# Side-chain replacements in a minibinder against the Bernalvirus tail assembly chaperone

A tryptophan stands out on the largely helical binding site of the Bernalvirus tail assembly chaperone, offering a broad aromatic surface among alanines, methionines and polar side chains. A 77-residue minibinder against this site was put through successive replacements, with each mutant compared with the reference, meaning the best design up to that point. All structures here were modeled, so every effect on binding is a prediction and nothing was measured.

Target sequence: MAAGFFVAPPNRKASNAMTSRRRNLDLGQLSPRLLELSAKTNPVPPYQVTDKIQIRQTRHRRDELAESWTQMAMCQAKLRNILKEVSTPAPEAPGEDATEEQRAQYEAELAAWTAKMQSLEVQSAEIREKSEAATERYNRAFFGSEYDAIMELTADWDAELFDAFVADVNAHFLQGVNPPPDGTDEAGEVVDADEAGKAP

Starting binder: SDNNPLFSLKEMDERLRDVLRSMLKRFEDVDDEDEKKFVLDKVVESSPNLDLVEDYLEAAGTDDAKFTLDYFRRKYR

The predicted pose of the binder on its target:
Amino acid sequence: MAAGFFVAPPNRKASNAMTSRRRNLDLGQLSPRLLELSAKTNPVPPYQVTDKIQIRQTRHRRDELAESWTQMAMCQAKLRNILKEVSTPAPEAPGEDATEEQRAQYEAELAAWTAKMQSLEVQSAEIREKSEAATERYNRAFFGSEYDAIMELTADWDAELFDAFVADVNAHFLQGVNPPPDGTDEAGEVVDADEAGKAP
Amino acid sequence: SDNNPLFSLKEMDERLRDVLRSMLKRFEDVDDEDEKKFVLDKVVESSPNLDLVEDYLEAAGTDDAKFTLDYFRRKYR
């Protein structure tokens, strides 16, 4: 649970001295053993969105991305199954020569079929709500603790800029092990553009 | 950087392991085999490292992992 012990607001200096009083920042100092282990790691550096806003690759972020991704996939699996079930045809009505027993059987089957279709519609709505919640959980994890600030910052950006920003954040945390060349093309542009403009 | 092999492969592999762990945990509450197959297909679609998927499922050893491994081998191997 204590994910993000480095993320906690150590650089929280909104304005002048930020009311000199000590806030609830209670950053424990790592034990000597953990400091030794820390010195042997090489973490991916934070992604800087602005001078004051950054995204950090914490254990909590990793866990939440995986959990929410899996939840989205599970919701998709359930909706696919529901779509298959809604294809069940309605019972066929008996002919004019049907007995009372045949008509009563048809009415029972039609009622059961109708109840099933109504149940599937309710389930579908519930699963779509869960899918939307998992998507929001994923998006919140993607941006980390600065999610609200980032969403406010980007609310009026061009859609293409926002898409490029999301792709760059993703590439940054994947590229932390293979940084791009000090290349002149890191502006994200396809110089000479021989190619389909694939994402990172 | 690229002199640190832990970041080159381990970060991508750790993300995939995290997803596979989450998947198998969720499968404990799933009765529908087609839902499990669908989710595995999504993992494979999103991951280039089929050997890691196979190795993880083989090492996990649970009943769900064995079912998933059998399906994975039939479809992707």

In the starting model, the binder's Val19 (helix 1) and Val43 (helix 2) rested on that tryptophan, Trp69. Binder residues Phe27, Val30 and Val39 gathered around the target's Met74. Salt bridges flanked this nonpolar stretch, joining the binder's Glu14 and Asp18 to target Arg62, and the binder's Glu35 to target Lys78.

## D2S+N3F

The D2S+N3F mutant was expected to be a weaker binder than the starting design. In the binder's N-terminal loop, Asp2 had grazed target Asn178, whereas Ser2 had no lasting partner. Phe3 reached the target's Glu132 and Thr135, where Asn3 had made no stable contact, and the pose shifted. The added packing may have come at the cost of a poorer overall fit, though the contacts did not settle this. The starting design remained the reference.

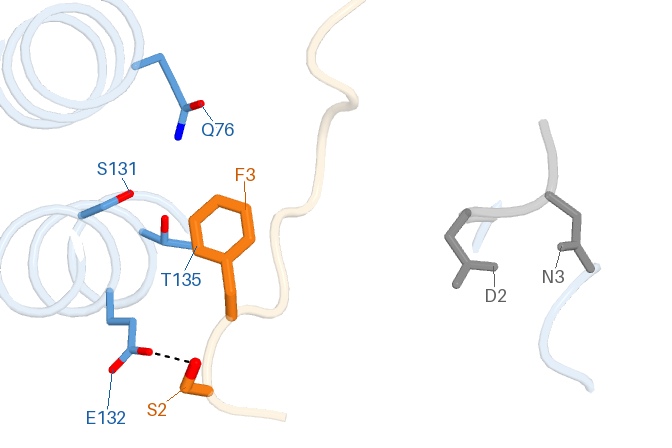
D2S+N3F near target Gln76, Glu132 and Thr135, with the old binder laid onto the new pose; old side chains are gray, new ones orange and target residues blue. In every panel, a dashed line is a polar contact in that particular model; the description keeps to bonds found in a majority of the models.

## R15E+E28K

R15E+E28K was predicted to be helpful. In binder helix 1, Arg15 had leaned on target Leu174 while holding its positive charge close to target Arg61. Glu15 kept the Leu174 contact and, in a shifted pose, also met target Phe5. Binder position 28, in the same helix, had no consistent contact as either glutamate or lysine.

Relief of charge repulsion is a plausible explanation, since glutamate reverses the charge while retaining methylene groups for packing. Neither replacement was tested alone, however. Both were carried forward in the new reference.

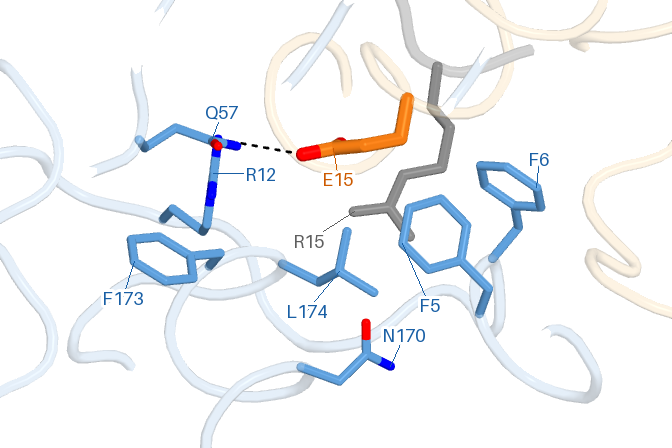
R15E with surrounding target residues, including Phe5, Arg12, Phe173 and Leu174.

## V43A+S46E

With V43A+S46E, the design was expected to be a far weaker binder, and it was set aside. Both positions lay in binder helix 2, where Val43 had sat against target Trp69 and Ser46 had skimmed Trp69 and the target's Ala2, Gly4 and Phe5. The mutant could not be placed reliably, so only the old contacts offered clues. Alanine would cover less of the indole ring, and glutamate would bring a charge into mostly nonpolar surroundings.

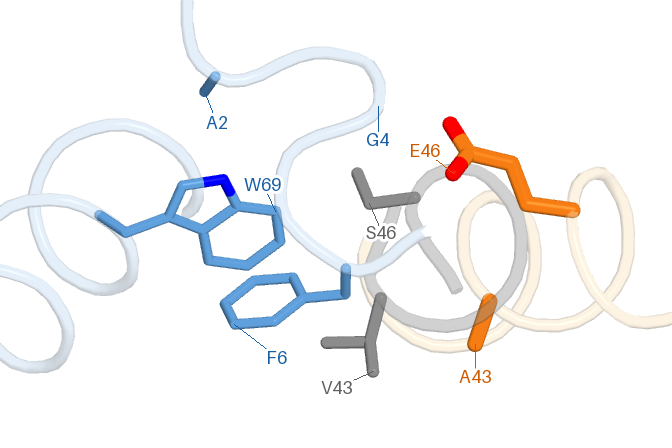
V43A+S46E laid onto the reference pose, beside target Ala2, Gly4, Phe6 and Trp69.

## V19T+F38W

The pair V19T+F38W was predicted to be very harmful and was not kept. The binder's Val19 had contacted target Ala66 and Trp69, while its Phe38, in helix 2, had lain across target Gln76, Ala77 and Arg80. No trustworthy complex emerged. Threonine has nearly the shape of valine but would put a hydroxyl into a nonpolar contact, and tryptophan might not fit where a phenyl ring did. Either could have caused the loss.

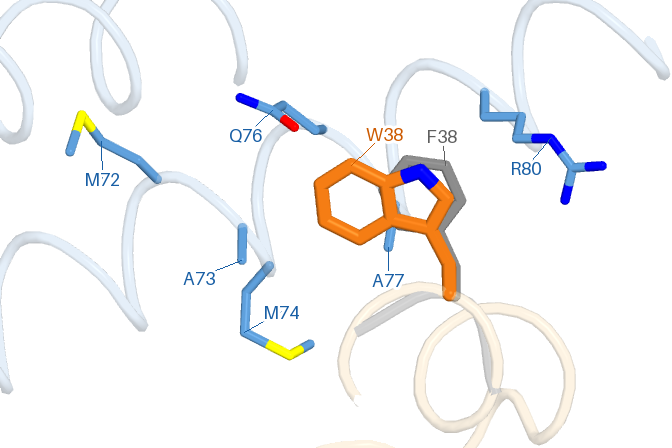
F38W superimposed on the reference pose, facing target Ala73, Gln76, Ala77 and Arg80.

## S22N+S46W

S22N+S46W gave what was expected to be a much weaker binder, leaving the reference unchanged. Ser22 in binder helix 1 had nestled against target Thr70 and hydrogen-bonded to it, and binder Ser46 had only brushed the target's Trp69 and N-terminus. The mutant's binding mode was uncertain. Asparagine may have been too long to preserve the hydrogen bond, or tryptophan too bulky for the space around position 46.

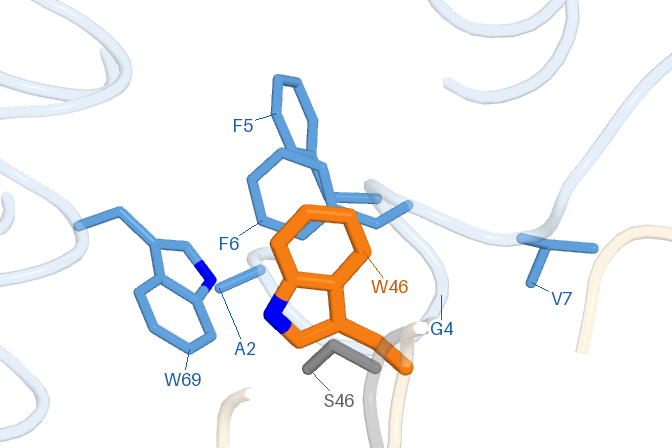
S46W on the reference pose, with target Gly4, Phe5, Phe6 and Trp69 nearby.

## F38L+S46E

Combining F38L+S46E was predicted to be strongly harmful, and the mutant was dropped. It had no dependable pose. Leucine would keep binder position 38 hydrophobic but lose the flat ring that had spanned target Gln76, Ala77 and Arg80. Glutamate again replaced the binder's lightly engaged Ser46 near target Trp69. Both mutants containing S46E fared badly, but each also altered a packing residue, so the glutamate could not be singled out.

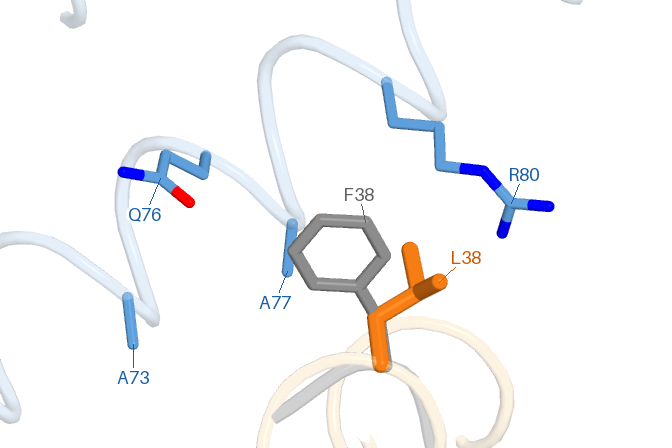
F38L overlaid on the reference pose at target Ala73, Gln76, Ala77 and Arg80.

## E15T+R21K

The E15T+R21K mutant was expected to bind far more weakly than the reference and went no further. In binder helix 1, Glu15 had touched target Phe5 and Leu174, while Arg21 had made only marginal contact with target Asp63. Modeling gave no convincing arrangement for the mutant. Threonine is shorter than glutamate, uncharged and less comfortable in a helix, any of which could have mattered. The arginine-to-lysine replacement looked milder, but its effect was not separated.

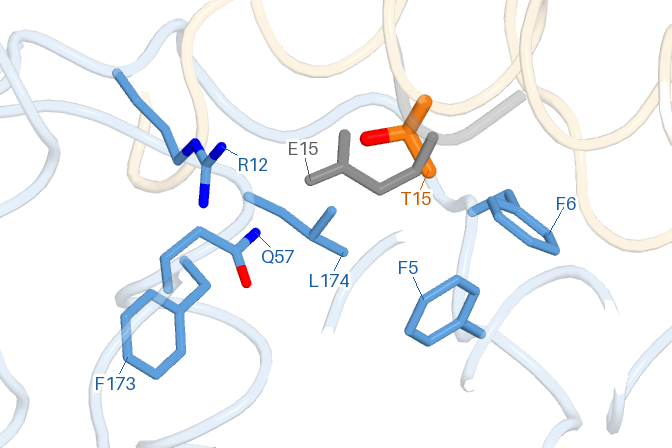
E15T placed on the reference pose among target Phe5, Arg12, Phe173 and Leu174.

## F38N+P48R

For F38N+P48R, the predicted effect was severely harmful, so the reference stood. The mutant's position on the target was unresolved. A small, polar asparagine would probably not reproduce the packing of binder Phe38 against target Gln76, Ala77 and Arg80. Pro48, in a binder loop, had no persistent target contact, but exchanging it for arginine could have loosened the backbone just after helix 2.

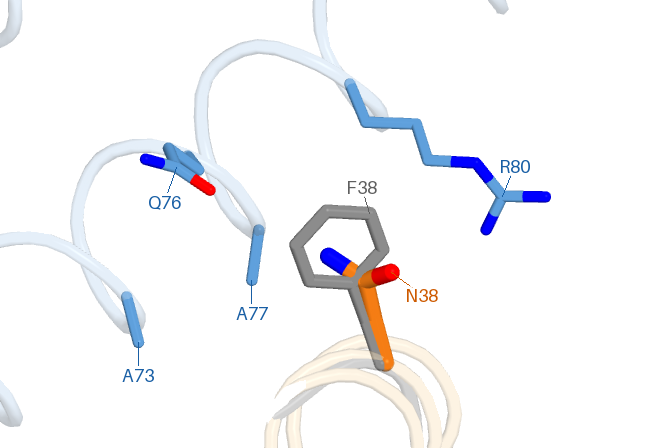
F38N laid onto the reference pose, opposite target Ala73, Gln76, Ala77 and Arg80.

## D18A+F38L

D18A+F38L was expected to make a much weaker binder and was discarded. Asp18 in binder helix 1 had formed a salt bridge with target Arg62, whereas Ala18 merely grazed target Asp63 and Ala66. The binder's Leu38 still met target Ala77 and Arg80 but no longer packed against Gln76.

The pose shifted, and the losses spread to unedited residues. Binder Glu14 lost its own salt bridge to Arg62, and binder Glu15 came away from target Phe5 and Leu174. This suggested that the two replacements together had unseated the beginning of helix 1.

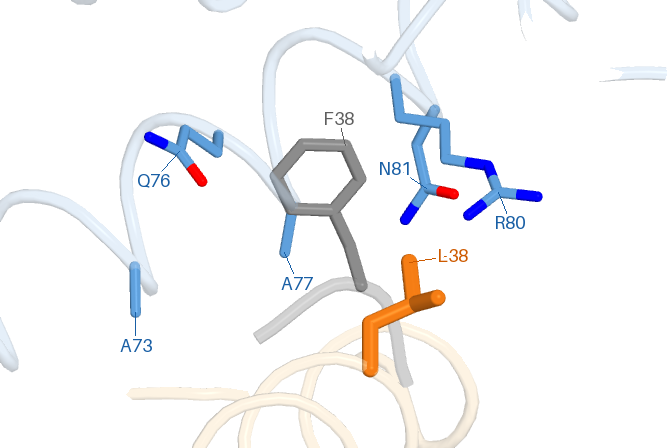
F38L beside target Ala73, Gln76, Ala77, Arg80 and Asn81.

## M23E+F38Y

The replacements M23E+F38Y were predicted to be highly harmful and were not retained. Met23 in binder helix 1 had only just reached target Thr70, and binder Phe38 had occupied its usual patch on target Gln76, Ala77 and Arg80. No reliable pose was found. Tyrosine adds just a hydroxyl, which might have lacked a partner, while glutamate in place of methionine might have disturbed the binder's own packing. The contacts could not distinguish these possibilities.

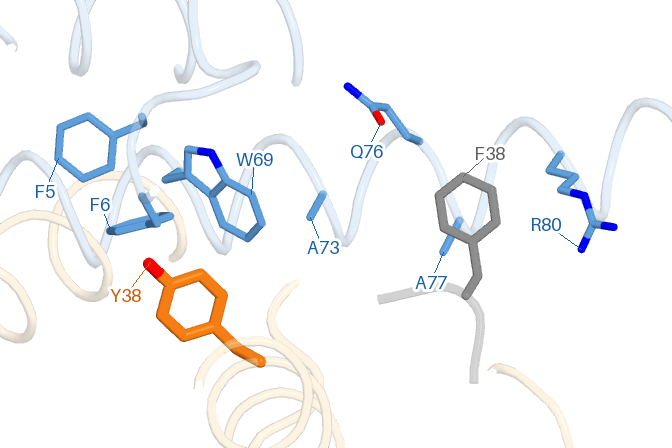
F38Y set on the reference pose near target Trp69, Gln76, Ala77 and Arg80.

## M23Q+R26N

M23Q+R26N was expected to be a far weaker binder, and the reference was kept. In binder helix 1, Met23 had lightly touched target Thr70, and Arg26 had lain along target Thr70 and Gln71, close to the like charge of target Arg137. The mutant's placement was doubtful, so removing that charge was not sufficient in this combination. Perhaps glutamine was too polar for position 23, or asparagine, a poor helix former, destabilized helix 1.

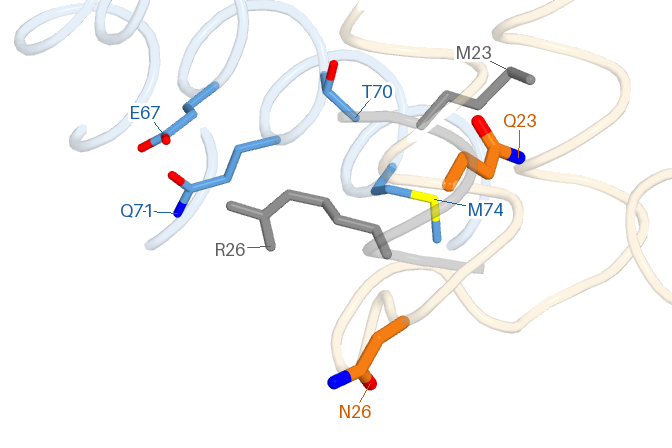
M23Q+R26N overlaid on the reference pose, next to target Glu67, Thr70, Gln71 and Met74.

## S8H+V39M

S8H+V39M was predicted to be very harmful and was left behind. Ser8, in the binder's N-terminal loop, had no regular target partner, while Val39 in binder helix 2 had fitted against target Ala73 and Met74. No well-defined complex was obtained. Methionine may have been too long for the space that valine had filled, although an effect of the larger histidine in the loop could not be excluded.

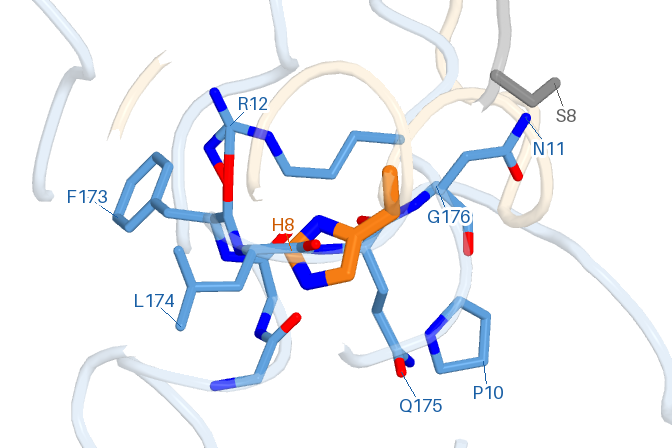
S8H laid onto the reference pose near target Arg12, His172, Phe173 and Leu174.

## E11F+R26A

The E11F+R26A mutant was expected to be a stronger binder. Glu11, in the binder's N-terminal loop, had no stable partner in the reference, but Phe11 settled against target Trp69. Binder Ala26 only brushed target Thr70 and Met74, giving up the arginine's packing on Thr70 and Gln71 along with its proximity to target Arg137.

As the pose shifted, more of the loop joined the interface. Binder Leu6 reached target Tyr138, and binder Phe7 met target Trp69 and Met72, although binder Glu15 lost target Phe5. A likely reading is that an aromatic cluster formed around the tryptophan, while alanine removed a repulsion and, unlike asparagine, supported the helix. The share due to each replacement was unknown. This mutant became the reference.

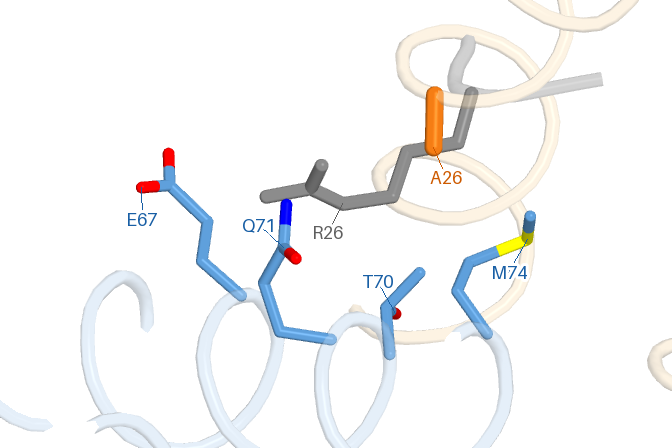
R26A alongside target Glu67, Thr70, Gln71 and Met74.

## D32F+E35A

D32F+E35A was predicted to be strongly harmful and was not adopted. Asp32, in the loop between binder helices 1 and 2, had hydrogen-bonded to target Asn81, against which Phe32 could only rest. Glu35 in binder helix 2 had touched target Ala77, formed a salt bridge with target Lys78 and also hydrogen-bonded to Asn81. Ala35 kept just a faint contact with Ala77. The pose moved, and binder Ser22 lost its packing against target Ala66. Nonpolar side chains apparently could not stand in for this polar network.

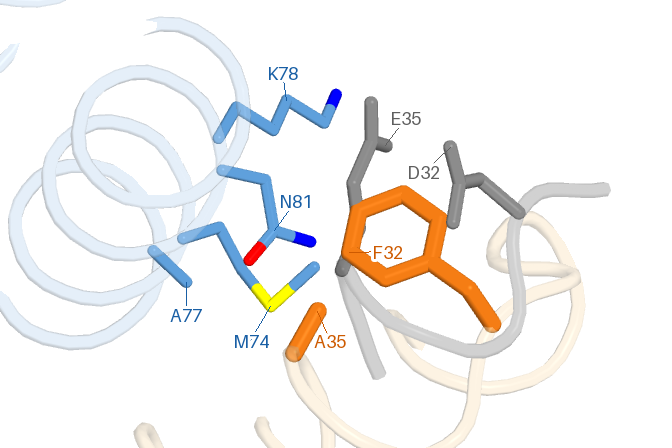
D32F+E35A facing target Met74, Ala77, Lys78 and Asn81.

## F27G+E35D

A far weaker binder was expected from F27G+E35D, so the reference stayed. Phe27 in binder helix 1 had pressed against target Met74, which Gly27 scarcely reached. Binder Asp35 retained the contacts with target Ala77 and Asn81 but lost the Lys78 salt bridge, probably because it is one methylene shorter than glutamate. The shifted pose also brought binder Asp18 near the negative charge of target Asp63. Lost packing, poorer charge pairing and glycine's flexibility could all have contributed.

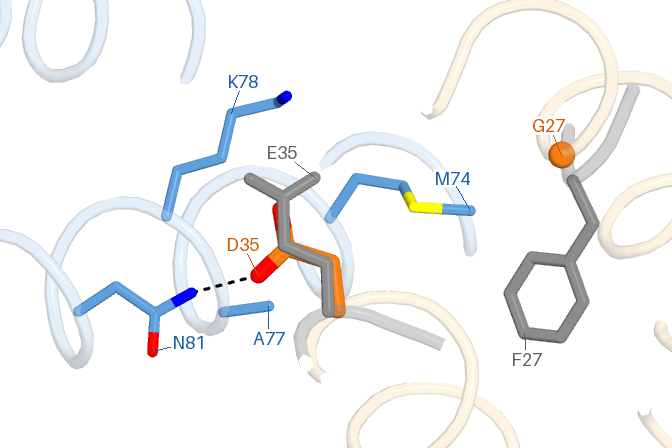
F27G+E35D beside target Met74, Ala77, Lys78 and Asn81.

## The final design and what the predictions favor

The best design carried R15E+E28K and E11F+R26A. It was expected to be a far stronger binder than the starting design, and its interface was modeled with confidence.

Final binder: SDNNPLFSLKFMDEELRDVLRSMLKAFKDVDDEDEKKFVLDKVVESSPNLDLVEDYLEAAGTDDAKFTLDYFRRKYR

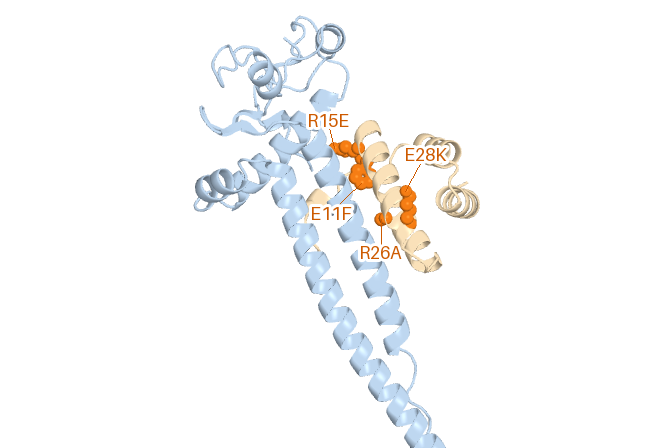
The whole final complex, with the target pale blue, the binder pale orange and the side chains of E11F, R15E, R26A and E28K as orange spheres.

The predictions favor a nonpolar center. Target Trp69 is surrounded by aromatic rings at binder positions 7 and 11 and compact valines at 19 and 43, while binder Phe27, Val30 and Val39 cover target Met74. Phenylalanine is the safest choice at binder position 38, since every mutant altering it fared much worse, though always with a second replacement.

Around that center, they favor matched polar groups: acids at binder positions 14 and 18 for target Arg62, a small hydroxyl at 22 for target Thr70, and aspartate at 32 with a full-length glutamate at 35 for the target's Lys78 and Asn81 patch. They argue against positive charge at binder positions 15 and 26, against resizing the packing residues or making them polar, and against trading the flanking salt bridges for hydrophobic contact. Because all replacements came in pairs, each single-position preference remains an inference.